# Reading a Nanobody Interface on the Jg15713 Protein, One Replacement at a Time

The target is the Jg15713 protein from Ditrysia, the group that holds most moths and butterflies. The stretch used here may be just one domain of it.

Target sequence: MESDAVETKQVADLAAISVQSRLLPFWRQVPRAWFVQFEAVVDPLKTSDDQKFRYVLQKLEPSDLQHVTDLLYDTPATDKYATIKRRPIKGGV

The binder is a nanobody, a single antibody domain of 113 residues that reaches its target mainly through three loops, CDR1, CDR2 and CDR3.

Starting binder: DVQLQASGGGSVQAGGSLRLSCVASQNISDLIFMGWYRQVPGSQRERVALIVFDKPLYAGSVEGRFTISRDNAKNSIYLQMNNLKPEDSAVYYCRAYLSPDYWGQGTQVTVSS

Residues are numbered straight along each chain, not by an antibody scheme. Everything below, structures and binding outcomes alike, is computed; nothing has been measured at the bench.

The site on the target is mostly helical. Its greasy part includes L57, L65 and L72, with Y73 alongside. Charged residues such as D50, R54, D70 and K80 are scattered around it, and L60, T75 and A77 sit in loops. On the starting binder, F33 in CDR1 packs against the target's L57 and L72. CDR2 supplies L50, V52, F53, K55 and L57, while Y97 in CDR3 rests on T75. Y37 and R47, from the framework, lie against Y73.

Each variant below is compared with the best design so far, called the reference.

## 1. K to S at position 55, L to M at position 57

Is the variant with K to S at position 55 and L to M at position 57 predicted to bind the target worse than the reference? Yes, it is modelled as worse, and the starting design remains the reference. Both residues are in CDR2. The side chain of K55 hydrogen-bonds to the target's backbone at Q58 and L60 and lies against P62 and L65, while the binder's L57 also packs on L65. Serine is much shorter than lysine, so it probably cannot span the same ground. The variant's own placement is uncertain, and the two replacements were not separated.

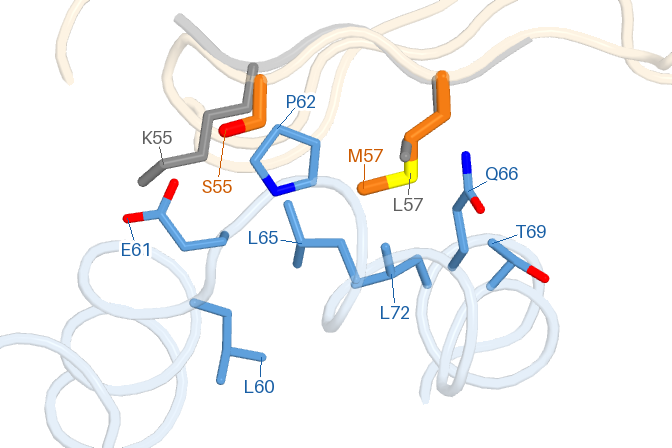
K55S and L57M near target residues L60, P62, L65 and Q66, with the old side chains gray, the new ones orange and the target's residues blue. Dashes in these pictures mark polar contacts in a single prediction; only those that persist from model to model count as bonds in the text.

## 2. V to Q at position 52

Could V to Q at position 52 give the binder a tighter predicted hold on the target? No, the model expects a looser one, so the reference stays unchanged. V52 sits in CDR2 and packs against the target's L65. Glutamine brings a polar end to a greasy spot, which may be why it suits the place less well. The model does not settle on a clear position for Q52, so its new neighbors cannot be named.

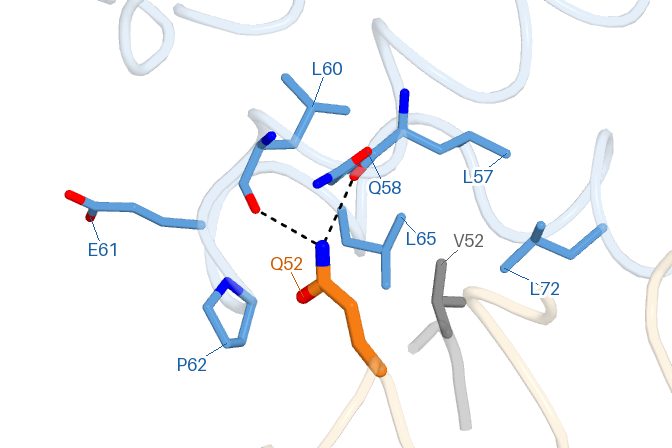
V52Q near target residues L57, L65 and L72.

## 3. S to T at position 99

Would S to T at position 99 be a step backward for this binder? Yes, predicted binding worsens, and the reference carries on as before. S99 is in CDR3 and has no lasting contact with the target. Threonine is only slightly larger and keeps the hydroxyl group. The contacts do not explain the drop, and the variant's pose is too unsure to fill the gap.

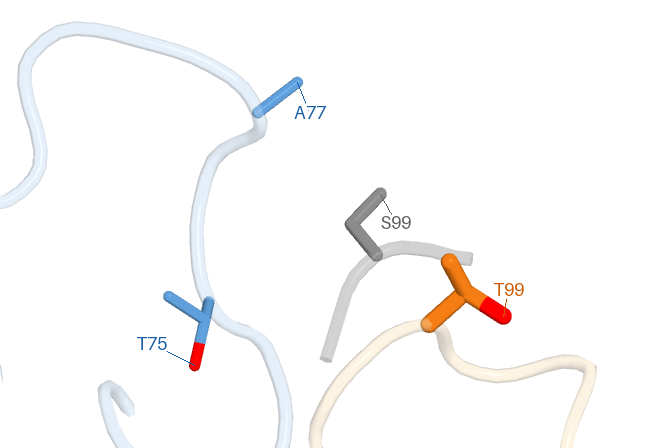
S99T near target residues T75 and A77.

## 4. L to W at position 31

If the binder carried L to W at position 31, would its predicted binding get stronger? No, it would weaken instead, and the reference is kept. L31, in CDR1, only grazes the target's R54. Tryptophan is far larger and aromatic, but the model gives no reliable view of where it goes. With so slight a contact to begin with, the interface offers no firm reason for the loss.

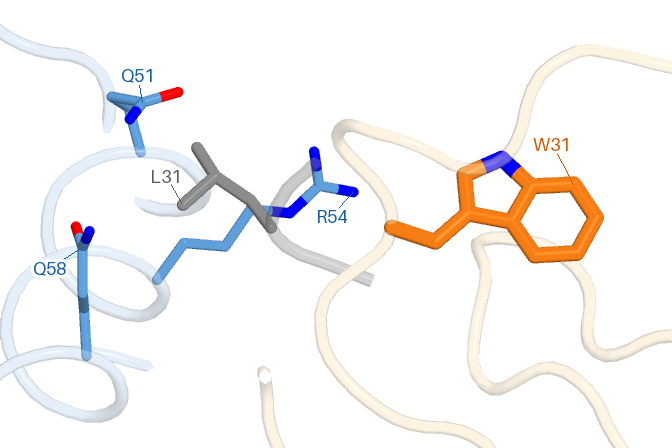
L31W near target residues Q51, R54 and Q58.

## 5. I to Q at position 32, V to W at position 52

Is the variant with I to Q at position 32 and V to W at position 52 expected to bind worse than the reference? Yes, it is predicted to be worse, and it is set aside. In the reference, I32 in CDR1 touches R54 lightly, and V52 in CDR2 packs against L65. One replacement swaps a greasy side chain for a polar one; the other puts a large ring system where a small side chain sat. Either could be at fault, and this variant cannot say which. Its contacts are not resolved with any confidence.

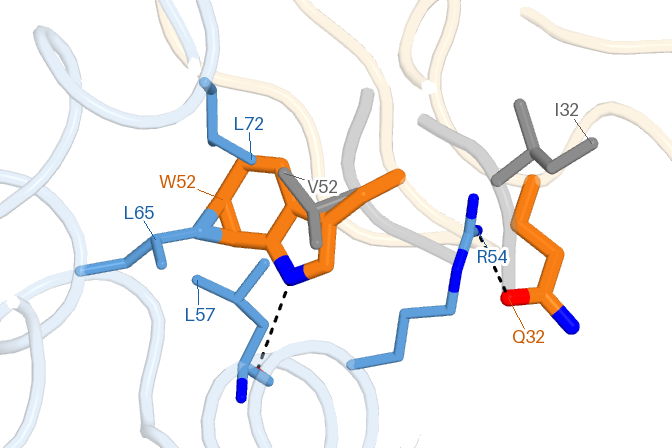
I32Q and V52W near target residues R54, L57, L65 and L72.

## 6. L to E at position 31, V to Y at position 52

Could L to E at position 31 together with V to Y at position 52 tighten the predicted grip on the target? No, the computed hold is looser, and the reference does not change. L31 has its faint contact with R54, and V52 its packing on L65. Glutamate's negative charge might have been expected to suit the positive R54, yet the pair as a whole does not gain. Tyrosine, meanwhile, is much bulkier than valine. The pose is uncertain, and the blame cannot be divided.

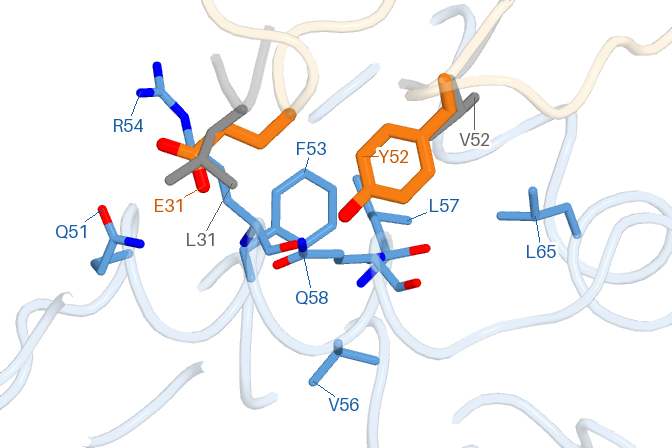
L31E and V52Y near target residues R54, L57, Q58 and L65.

## 7. F to V at position 53

Would F to V at position 53 be a step backward? Yes, binding is predicted to worsen, so the reference keeps its phenylalanine. F53 is in CDR2, with its ring packed against the target's L57 and Q58. Valine is still greasy but much smaller, and it probably covers less of that surface. Which contacts survive is unclear from the model.

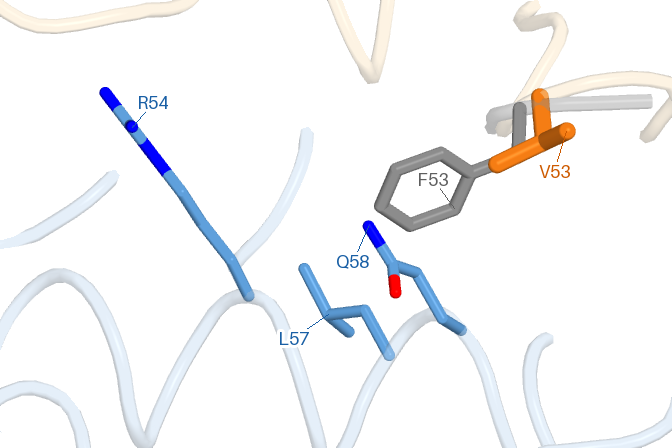
F53V near target residues R54, L57 and Q58.

## 8. L to K at position 98

If the binder carried L to K at position 98, would its predicted binding get stronger? Yes, it would, and this variant becomes the new reference. Position 98 is in CDR3, and neither the old leucine nor the new lysine holds a steady contact with the target. The one recorded change is elsewhere: the binder's L57 now packs on Q66 as well as L65. How a replacement at 98 would bring that about is not shown, so the gain remains largely unexplained.

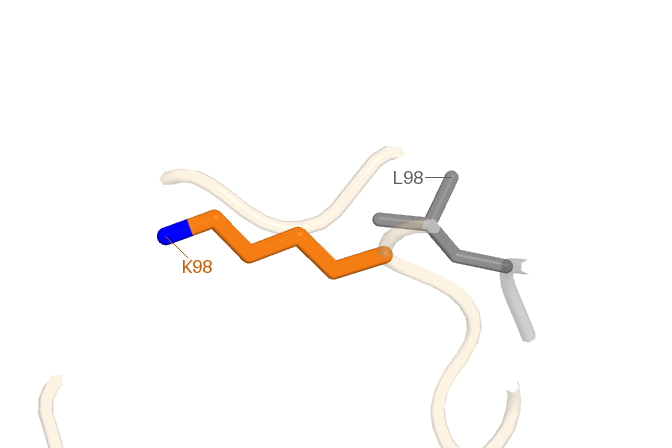
L98K, with the old binder laid onto the new pose and no target residue close enough to be drawn.

## 9. L to K at position 31, L to F at position 50

Is the variant with L to K at position 31 and L to F at position 50 predicted to be worse than the reference? Yes, far worse, and the reference with K98 stays. L31 still just brushes R54. L50, in CDR2, has more at stake, since it packs against the target's L72 and Y73. Phenylalanine is greasy too, but larger, and may not fit the space leucine fills. That is only a possibility, because the replacements came together and the variant's pose is unreliable.

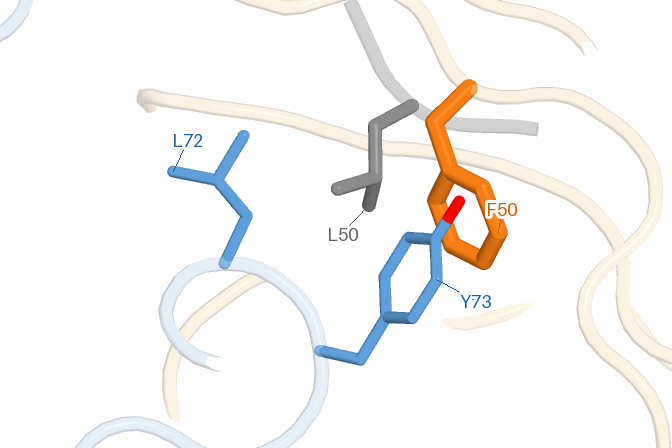
L50F near target residues L72 and Y73.

## 10. L to A at position 57, S to Q at position 99

Could L to A at position 57 with S to Q at position 99 give a tighter predicted hold? No, a much looser one, and the reference is retained. The binder's L57 packs on L65 and Q66, and alanine is probably too small to fill that role. S99 makes only passing contact with D50 and K80, where glutamine is a longer polar side chain. The large drop belongs to the pair, and the model does not show clearly how either new residue sits.

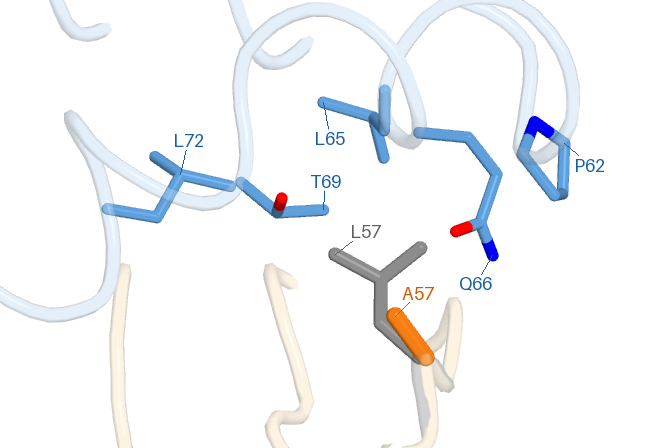
L57A near target residues P62, L65, Q66 and L72.

## 11. S to L at position 29

Would S to L at position 29 be a step backward for this binder? No, it is a predicted step forward, and the variant becomes the reference, now carrying L29 and K98. S29, in CDR1, has no steady contact with the target. L29 gains a hydrogen bond to R54, but through its backbone, not its new side chain. The binder's L57 loses its packing on Q66 at the same time. The new bond may contribute to the gain, though why leucine should favor it is not evident.

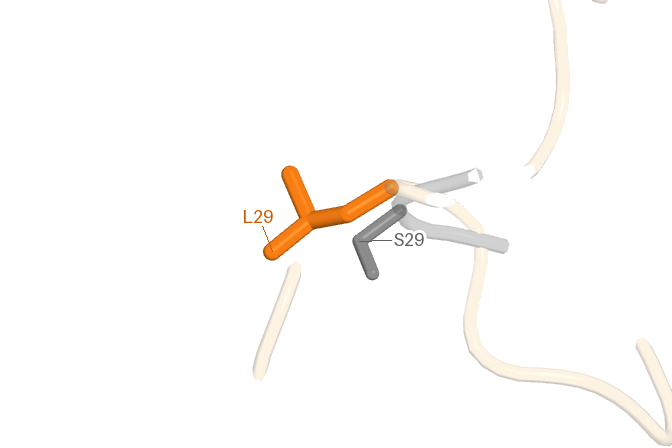
S29L, with no target residue close enough to be drawn.

## 12. I to V at position 32, Y to L at position 97

If the binder carried I to V at position 32 and Y to L at position 97, would predicted binding get stronger? No, it would weaken greatly, and the reference stands. I32 packs on R54 here, while Y97 in CDR3 lies against F53, T75 and K80. Both new residues are greasy but smaller, so lost packing is a fair suspicion. The model gives no dependable pose to confirm it, and the two replacements cannot be told apart.

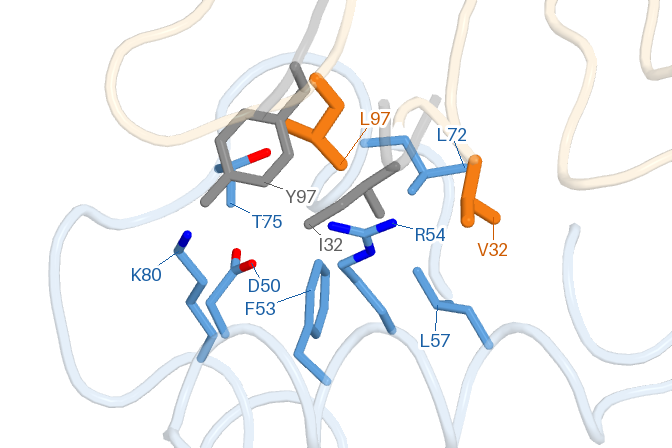
I32V and Y97L near target residues F53, R54, T75 and K80.

## 13. Y to L at position 97, P to R at position 100

Is the variant with Y to L at position 97 and P to R at position 100 predicted to bind worse than the reference? No, it is far better, and it becomes the new reference. L97 keeps the packing on T75 and K80 but gives up F53, which I32 now packs against instead. The backbone of S99 gains a hydrogen bond to K80, while R47 loses a salt bridge with D74. R100, like P100 before it, has no steady contact with the target. The rearranged contacts may account for the gain, but the credit belongs to the pair.

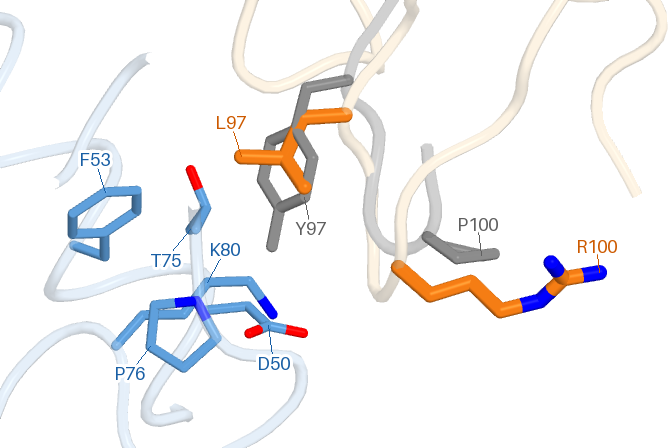
Y97L and P100R near target residues D50, F53, T75 and K80.

## 14. F to L at position 33

Could F to L at position 33 give the binder a tighter predicted hold? No, the hold is expected to stay similar, and the reference keeps F33. The phenylalanine packs on the target's L57 and L72; leucine retains only L72. Both side chains are greasy, which may be enough at this spot even with less reach.

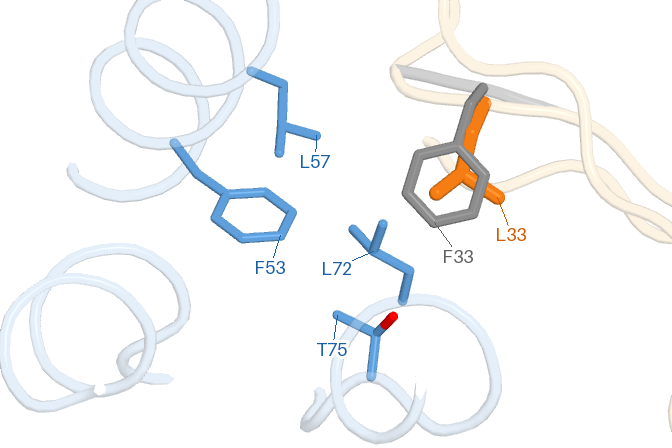
F33L near target residues F53, L57 and L72.

## 15. I to V at position 32, F to L at position 33

Would I to V at position 32 with F to L at position 33 be a step backward? No, it is more like standing still in the predictions, and the reference is unchanged. V32 still packs on F53 and R54, as I32 does. L33 again keeps L72 and drops L57, and L97 loses its packing on K80. Valine differs from isoleucine by little more than size, which fits the small effect.

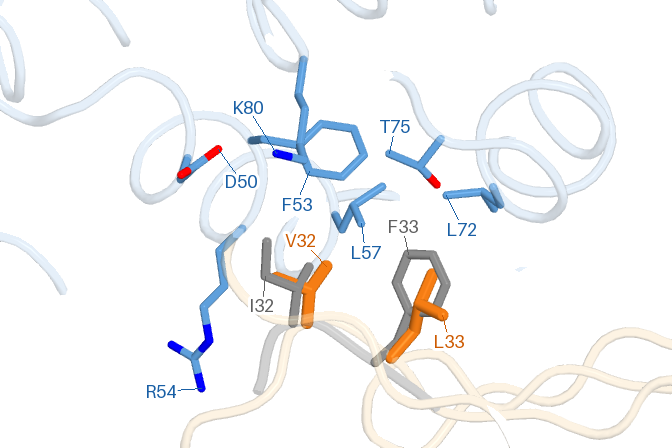
I32V and F33L near target residues F53, R54, L57 and L72.

## 16. R to P at position 95

If the binder carried R to P at position 95, would its predicted binding get stronger? No, it would become far weaker, and the reference holds. R95, in CDR3, hydrogen-bonds through its side chain to the backbone of L72, and also bonds to T75. Proline's side chain has no polar group to replace those bonds, which likely explains much of the loss, although the variant's pose is unclear.

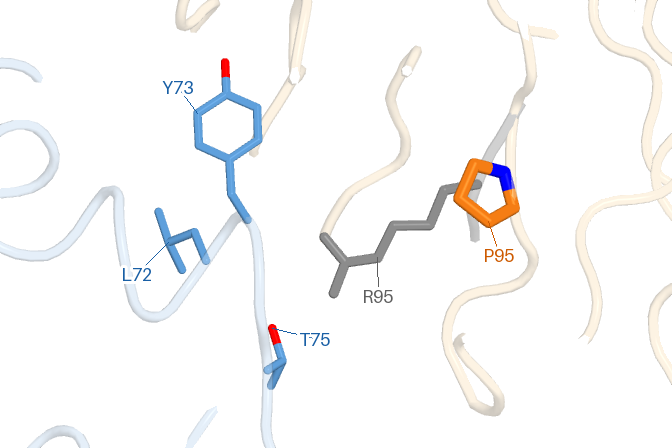
R95P near target residues L72, Y73 and T75.

## 17. D to T at position 101

Is the variant with D to T at position 101 predicted to be worse than the reference? No, it is equivalent, and the reference is not replaced. D101, in CDR3, skims T75, and T101 has no steady contact at all. So little was at stake here that a neutral result is unsurprising.

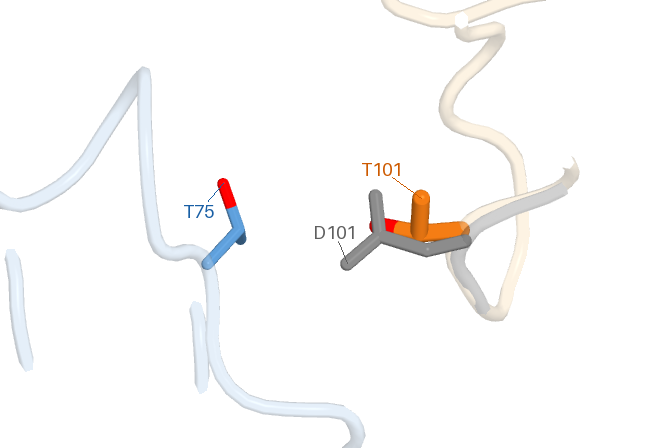
D101T near target residue T75.

## The design that comes out on top

The best design overall is the reference set by the Y97L and P100R variant. It differs from the start by S29L, Y97L, L98K and P100R, and is predicted to bind far better.

Final binder: DVQLQASGGGSVQAGGSLRLSCVASQNILDLIFMGWYRQVPGSQRERVALIVFDKPLYAGSVEGRFTISRDNAKNSIYLQMNNLKPEDSAVYYCRALKSRDYWGQGTQVTVSS

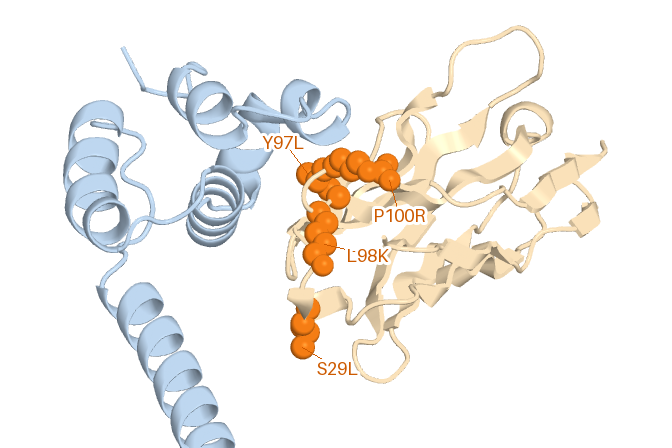
The whole final complex, with the target pale blue, the binder pale orange and the side chains that differ from the start shown as orange spheres.

## What this target wants from a binder

The predictions favor a greasy CDR2 surface against the target's L57, L65 and L72. Position 52 suits valine: glutamine alone did worse, and so did the variants containing tryptophan or tyrosine. Position 53 wants the breadth of phenylalanine. Leucine at 50 and 57 looks worth keeping, though both were changed only alongside other residues. The same caution applies to K55, whose long side chain reaches the target's backbone.

In CDR3, R95 deserves protection, since its polar side chain bonds to L72 and T75. Leucine at 97 works with arginine at 100, but it failed in an earlier background alongside I32V, so its value may depend on its partners. Lysine at 98 helps for reasons the contacts do not reveal, and S99 is best left alone.

In CDR1, leucine at 29 is favored, and L31 should stay, as every variant that changed it did worse. Positions 32 and 33 accept smaller greasy residues in the final background, while position 101 is tolerant. What to avoid, on this evidence, is polar or oversized side chains at 52, shrinking F53, and losing the arginine at 95.